User: The target is a bacterial fructosamine kinase: MEKALDRLKDILGEPQLVATPLSGGDTTQAFLLVGKNGRYFLKTSPHPDSLALLQTEAEGLHALNTTQTIAIPKVIALERIGAQPFLVLEYIESKKPEPSDFEKLGHNLAALHTAECRNDFGAASDNFIGSLPQSNRKHTHWADFYINERIWPQLQMAVSNKLLGISELPKQERLDKFCADLFKDITPSLLHGDLWGGNFLISNSGTPYLIDPSHYRGHNEVDLAMSRLFGGFGPSFYQAYREIIPTPLAEQEYIDLYQLYYLLVHLNLFGPAYHSQVSAILNRYFR
The starting design is a 65-residue minibinder: MTAEEQRAWARQGVPSEFLRYALYYYGDPDRRESLTPEFAQLFRIILEEREGDPRVRLIKEELRR

Predicted complex (target, then binder):
């Protein structure tokens, strides 16, 4: 850390830097950097293989930022110092959200979801959801993408890890039929990809920011389903979003099916505390 | 899982991201009301069983940004 701080002083043009730990995460470390001229958010890991995690985060921030629809922390540097990667972001001071802040967040997210003009689902490269790999191979049909890149890999992982029984899996033909019937006329949107309450900030000036994306082109309803999984988004957020992108007829089915992906990710990362929610959705739709 | 099974699981230790979810949602009274009863119970139990966990302070500091 001390040698890394000396290098970061040069990179940031800061004659002095003090690093304060922010998290003891399982795979990455976060620090507040306080310099003479500013404050910075630092992410790093002692594992050289974590460069891919930090690179894909920087790529996701860039992809969202290029739409010019919702604020994203500036990526200041991504450097390797020795064998260890360092990602330096703009530090955003935040406040508790107010209803008007949620209105802006909803409007800006809807603008993000309507900004992309691509015809395929996926992304240029694979990324991560938490510490798990997230595949982003391109598909022209959403049902094919969702089954092959989202749901089926997580179901197989859960069986391999003995977190689900084989008898709990939907039959492939049933899953294919259900998704083909449900997912008609879906157009790609650029997604945040991991939109839970801890992955947005409201700046002290009332500007909404998104952080920690797991981006790809998908159905816009994926981000809304994740935002509802644990809550934390005020009703003004949904109202403002739906002023731009109307509520679909199949909203509840989308919520359930897209939350199933995130619940499976949590099952695979964190264990059987999530089994009952996964099982409930599987039984409802694939019994 | 029953509440007692959840306590036994949480007592053994929980991953940092799970602790972060519990602190973010249940640790803030305003966010707590948006939780389903099942998640509210789970996150409450995690915070009760992990009160002395050294990661709690670091996560709270990160969540303040």
């Amino acid at each position: 850390m001390e040698k890394a701080l000396d290098r970061l002083k040069d990179i940031l043009g800061e004659p002095q830097l003090v690093a304060t730990p922010l998290s003891g995460g399982d795979t990455t470390q976060a620090f507040l950097l306080v310099g003479k001229n500013g404050r910075y958010f630092l992410k790093t890991s002692p594992h050289p293989d974590s460069l891919a995690l930090l690179q894909t985060e920087a790529e996701g921030l860039h992809a969202l930022n290029t739409t010019q629809t919702i604020a994203i922390p500036k990526v200041i540097a991504l450097e390797r110092i020795g064998a260890q990667p360092f990602l330096v972001l703009e530090y955003i001071e935040s406040k508790k959200p107010e209803p008007s802040d949620f209105e802006k967040l909803g409007h800006n997210l809807a603008a993000l979801h309507t900004a992309e003009c691509r015809n395929d689902f996926g992304a240029a490269s694979d990324n991560f959801i938490g510490s798990l790999p997230q595949s982003n191979r391109k598909h022209t049909h959403w049902a094919d993408f969702y089954i092959n890149e989202r749901i089926w890999p997580q179901l197989q992982m859960a069986v391999s890890n003995k977190l689900l029984g084989i008898s709990e899996l939907p039959k492939q033909e049933r899953l294919d039929k259900f998704c083909a019937d449900l997912f008609k006329d879906i157009t790609p949107s650029l997604l945040h990809g991991d939109l839970w309450g801890g992955n947005f900030l409201i700046s002290n000036s009332g500007t909404p920011y998104l952080i920690d994306p797991s981006h790809y082109r998908g159905h816009n309803e994926v981000d809304l389903a994740m935002s509802r999984l644990f809550g934390g988004f005020g009703p003004s957020f949904y109202q403002a979003y739906r002023e731009i992108i109307p509520t679909p007829l199949a909203e509840q089915e989308y919520i359930d099916l897209y939350q199933l992906y995130y619940l499976l990710v949590h099952l695979n990362l964190f264990g059987p505390a999530y089994h009952s929610q996964v099982s409930a959705i599987l039984n409802r739709y694939f019994r | 899982m029953t509440a007692e099974e959840q306590r036994a699981w949480a007592r053994q230790g929980v991953p940092s991201e799970f602790l972060r979810y519990a602190l973010y949602y249940y640790g803030d009274p305003d966010r707590r009301e948006s939780l389903t009863p099942e998640f509210a119970q789970l996150f409450r139990i995690i915070l009760e069983e992990r009160e002395g966990d050294p990661r709690v302070r670091l996560i709270k500091e990160e969540l303040r940004r």
How does it sit on the target?

Expert: Binder helix 2 lays F18, Y21, Y24 and Y25 across a surface formed by target W196, F230, F270 and Y274. Helix 4 adds packing around target F230 and A273, while helix 5 meets target L22 and S23. All structures and binding effects described here come from computation, not measurement.

User: What do the substitutions F39L, F43W and L58R do together?

Expert: Binder F39 rests against target F230, Y274 and Q277, while F43 meets target F230 and L58 meets target S23. This design underperforms the start in silico and has no reliable pose. Reshaping the cover over F230 may be costly, but the three effects cannot be separated.

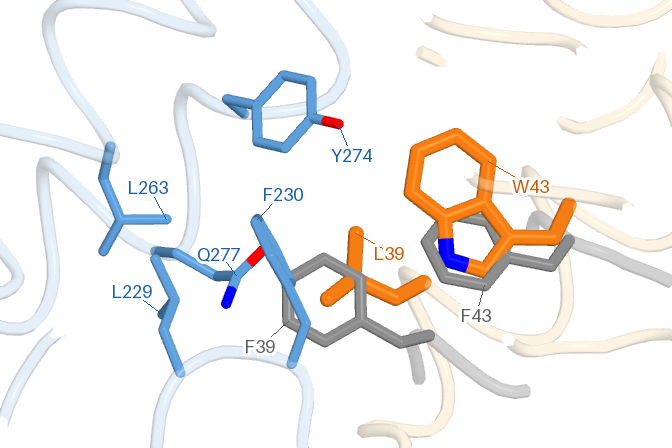
F39L and F43W near target F230 and Y274, with old side chains gray, new ones orange and target residues blue. These views use one predicted model apiece and draw its polar contacts as dashes; the discussion ignores those that don't recur across predictions.

User: What about E38A, F39A and F43Y?

Expert: Binder E38 hydrogen-bonds to target S276 and Q277, and both phenylalanines touch target F230. In silico, the combination underperforms the start. Its placement is uncertain, and lost side-chain bulk is only one possible cause.

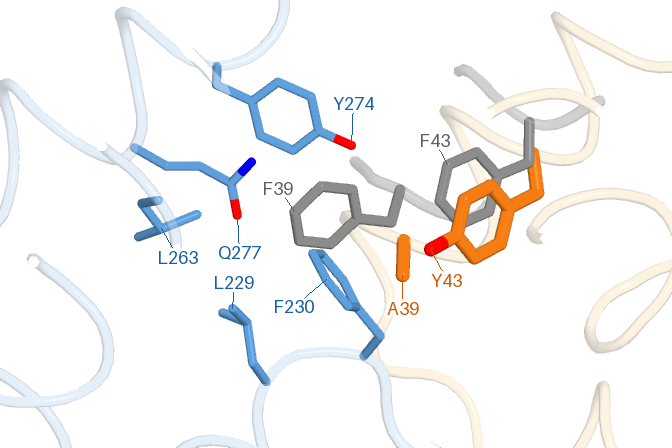
F39A and F43Y beside target F230, Y274 and Q277.

User: And F18H?

Expert: Binder F18 lies against target F270 and Y274. The design underperforms in silico, with no dependable pose. In this sequence, a smaller, more polar ring may not make up for the packing it gives away.

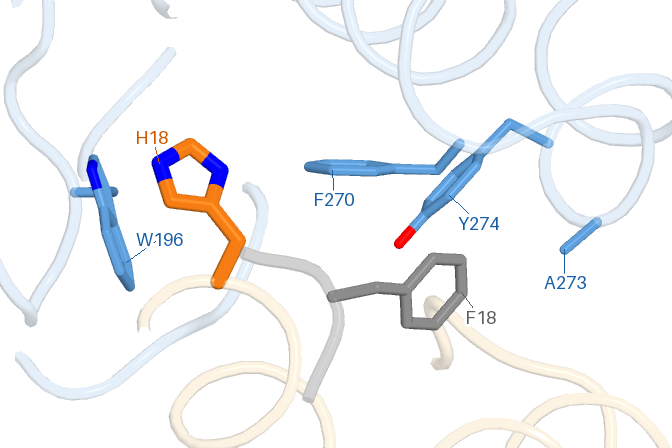
F18H near target F270 and Y274.

User: How does R65H fare?

Expert: Binder R65 touches target Y91, and its backbone hydrogen-bonds to target S94. Histidine underperforms in silico, so the start remains the incumbent. No clear pose emerges, though shorter reach could be the problem.

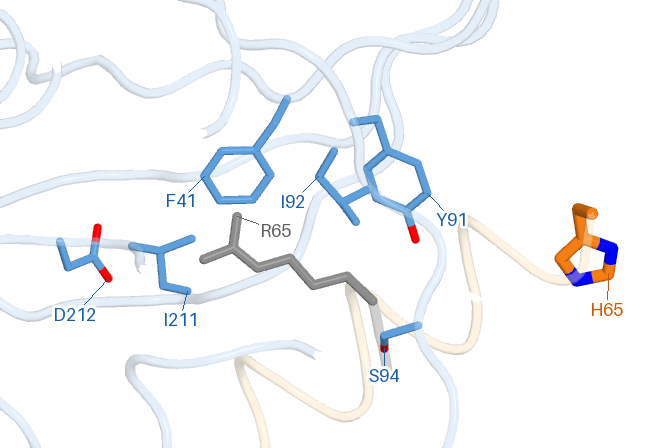
R65H laid onto the earlier pose, near target Y91 and S94.

User: What happens with L42F?

Expert: Binder L42 sits against target A273. The design roughly matches the incumbent in silico and is not kept. Phenylalanine meets the same alanine, so its extra bulk apparently adds little.

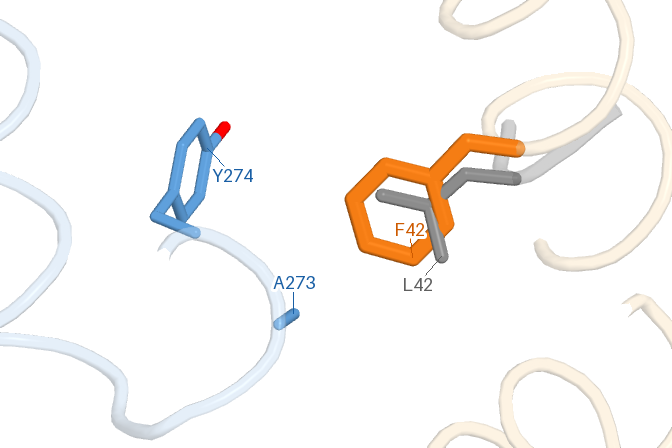
L42F beside target A273 and Y274.

User: And Q6L?

Expert: Binder Q6, in helix 1, has no lasting target contact. This design outperforms the start by a wide margin in silico and becomes the incumbent. L6 only grazes target A273. Binder Y21 switches its hydrogen bond from target H266 to W196 and gains packing on target F270, while binder F39 reaches target L229. The interface may settle differently, since leucine's own contact hardly explains the gain.

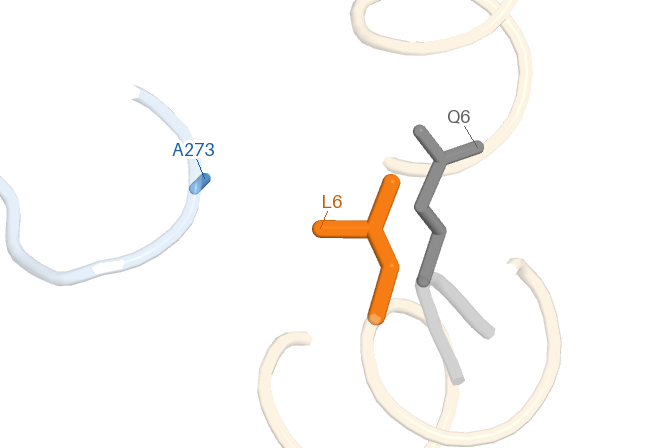
Q6L near target A273.

User: With L6 in place, what does E62V do?

Expert: Binder E62, in helix 5, leans on target L22. Valine greatly underperforms in silico, leaving no trustworthy pose. A short, branched side chain may both lose reach and suit the helix less.

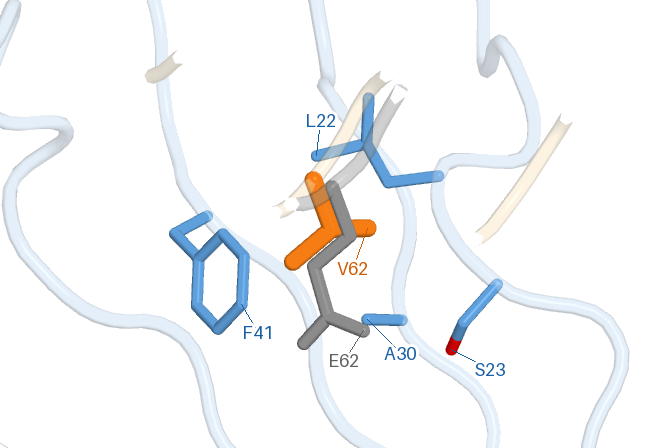
E62V near target L22 and S23.

User: What about Y24H?

Expert: Binder Y24 covers target W196, G197 and G198 and hydrogen-bonds to the G197 backbone. In silico the design underperforms heavily. Its pose is unresolved, but this tryptophan and glycine surface probably prefers a larger, less polar ring.

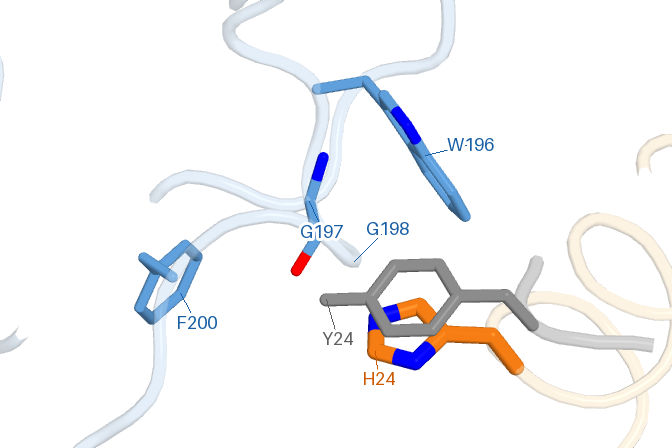
Y24H beside target W196, G197 and G198.

User: And L6R, R55A and I59V together?

Expert: Binder L6 brushes target A273, R55 forms a salt bridge with target D26, and I59 brushes target L22. The trio underperforms by a large margin in silico, without a reliable pose. Losing L6 or the salt bridge could matter, but neither is isolated.

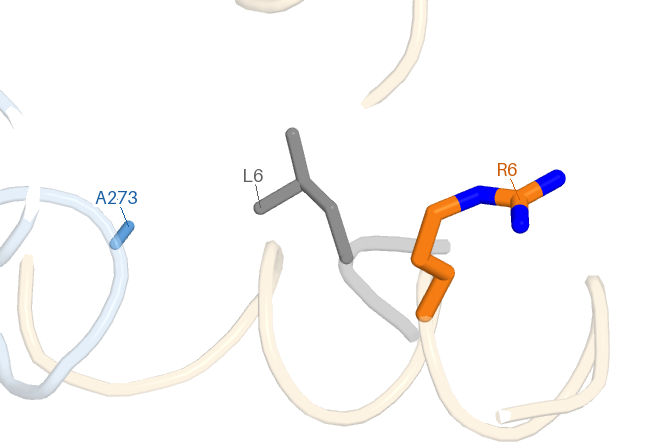
L6R laid onto the earlier pose, near target A273.

User: How does Y25F fare?

Expert: Binder Y25 contacts target W196, F230 and G231, hydrogen-bonding to the backbones of G197 and G231. Phenylalanine strongly underperforms in silico. The ring still meets W196 and F230, but both bonds and the G231 contact vanish. Binder S34 also loses its bond to the target F230 backbone, while binder Y21 regains its bond to target H266. The hydroxyl likely ties two target loops to the binder.

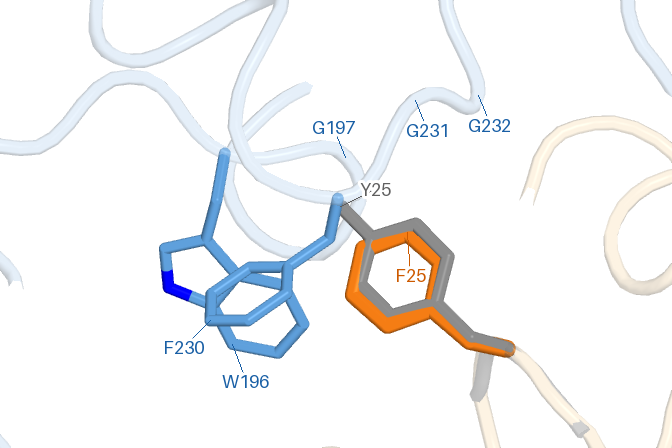
Y25F among target W196, G197, F230 and G231.

User: What do P15R, R55S and R64M do?

Expert: Binder P15, in the loop before helix 2, touches target F270. Binder R55 pairs with target D26, and R64 has no steady partner. The design outperforms the incumbent in silico, and all three substitutions carry forward. R15 lies against target D26, L269 and F270, forming a salt bridge to D26 and hydrogen bonds to target S131 and the L269 backbone. Binder S55 and M64 make no lasting contact, and E38 loses its bonds to target S276 and Q277. R15 plausibly takes over from R55, though this design alone cannot assign credit.

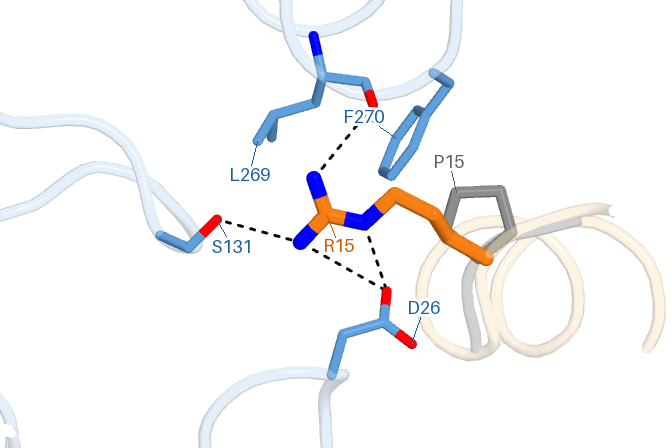
P15R among target D26, S131, L269 and F270.

User: And F18W?

Expert: Binder F18 now contacts target F270, A273 and Y274. Tryptophan underperforms sharply in silico and cannot be placed with confidence. Its double ring may be too large for the space.

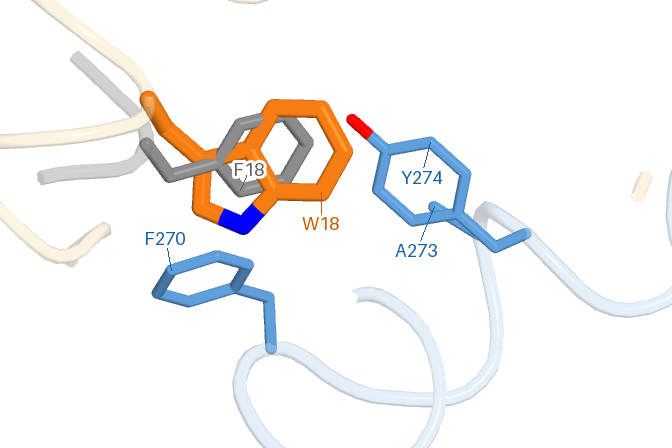
F18W near target F270, A273 and Y274.

User: What about F18H on this incumbent?

Expert: Binder F18 starts from those same three contacts. Here histidine outperforms it in silico and is kept. H18 retains packing on target F270 and Y274 and adds a hydrogen bond to Y274. Binder L6 and L42 gain packing on target A273, while binder W9 leaves target F270. The same substitution hurt the starting design, so the intervening changes may position the ring to use its polarity.

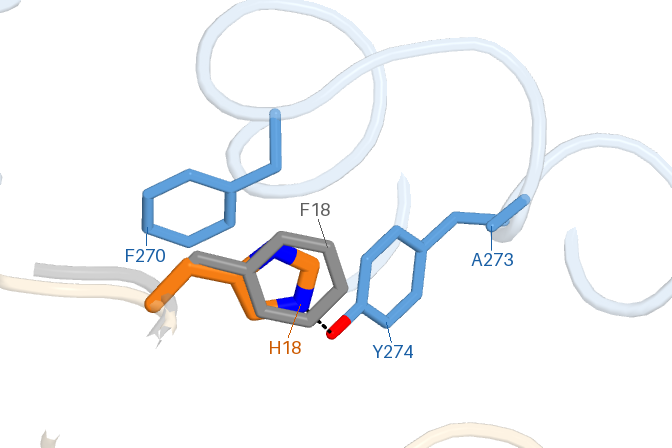
F18H beside target F270, A273 and Y274.

User: What does R15P do?

Expert: Binder R15 touches target D26, L269 and F270 and hydrogen-bonds to the L269 backbone. Restoring proline greatly underperforms in silico, with no clear pose. This suggests that arginine matters in itself, at least once binder R55 is no longer there to engage D26.

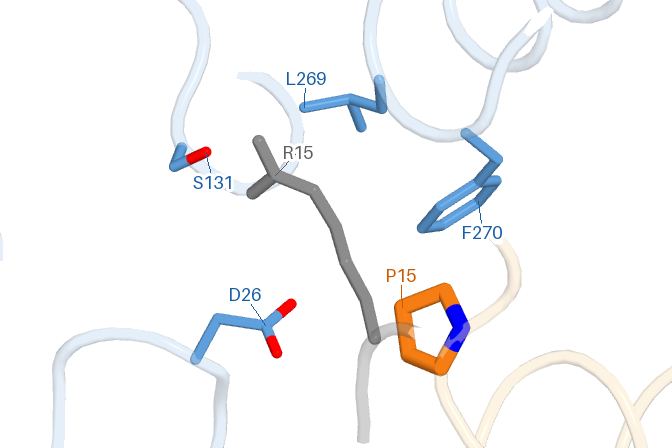
R15P laid onto the earlier pose, near target D26, L269 and F270.

User: And E38L?

Expert: Binder E38 now only skims target Q277. In silico, leucine underperforms by a wide margin. It packs against Q277, but binder Y21 loses its bond to target W196, and binder Y25 its packing on target G231. A change at the edge may thus disturb the center.

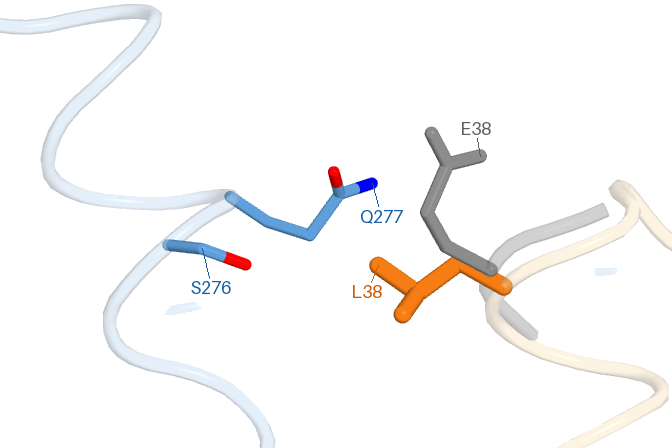
E38L beside target S276 and Q277.

User: How does Y24F fare?

Expert: Binder Y24 still covers target W196, G197 and G198, bonding to the G197 backbone. The design is about level with the incumbent in silico and is not adopted. F24 keeps the packing without the bond, suggesting that the ring matters more than the hydroxyl here.

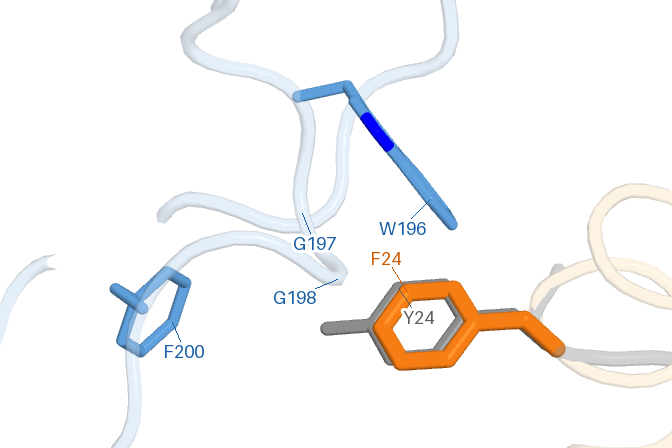
Y24F against target W196, G197 and G198.

User: Which design is best overall?

Expert: The one carrying Q6L, P15R, F18H, R55S and R64M, which far outperforms the start in silico and has a confidently predicted interface: MTAEELRAWARQGVRSEHLRYALYYYGDPDRRESLTPEFAQLFRIILEEREGDPSVRLIKEELMR

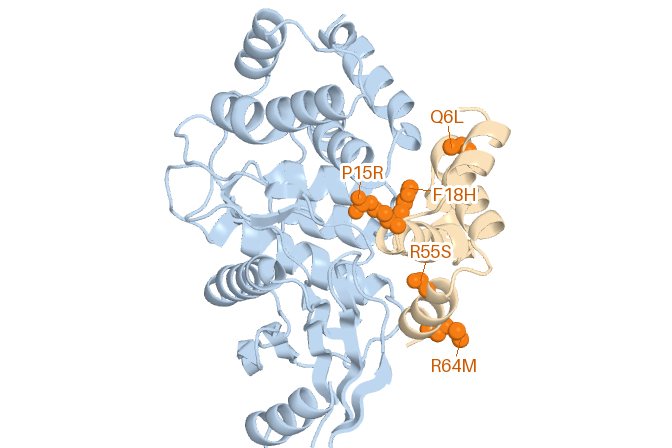
The final complex, with the target pale blue, the binder pale orange and side chains changed from the start as orange spheres.

User: What does this target want from a binder?

Expert: The predictions favor an aromatic helix face over target W196 and F230, with binder Y21 at the center, tyrosine or phenylalanine at 24, and tyrosine with its hydroxyl at 25. They also favor leucine at binder position 6, arginine at 15 reaching target D26 and L269, and, in that setting, histidine at 18 bonding to target Y274. Binder F39 and F43 seem worth keeping over target F230, though they change only in combinations, while binder position 42 accepts leucine or phenylalanine.

On the binder, the predictions argue against tryptophan at 18, histidine at 24 or 65, phenylalanine at 25, leucine at 38, valine at 62, and a return to proline at 15 once R55 is gone.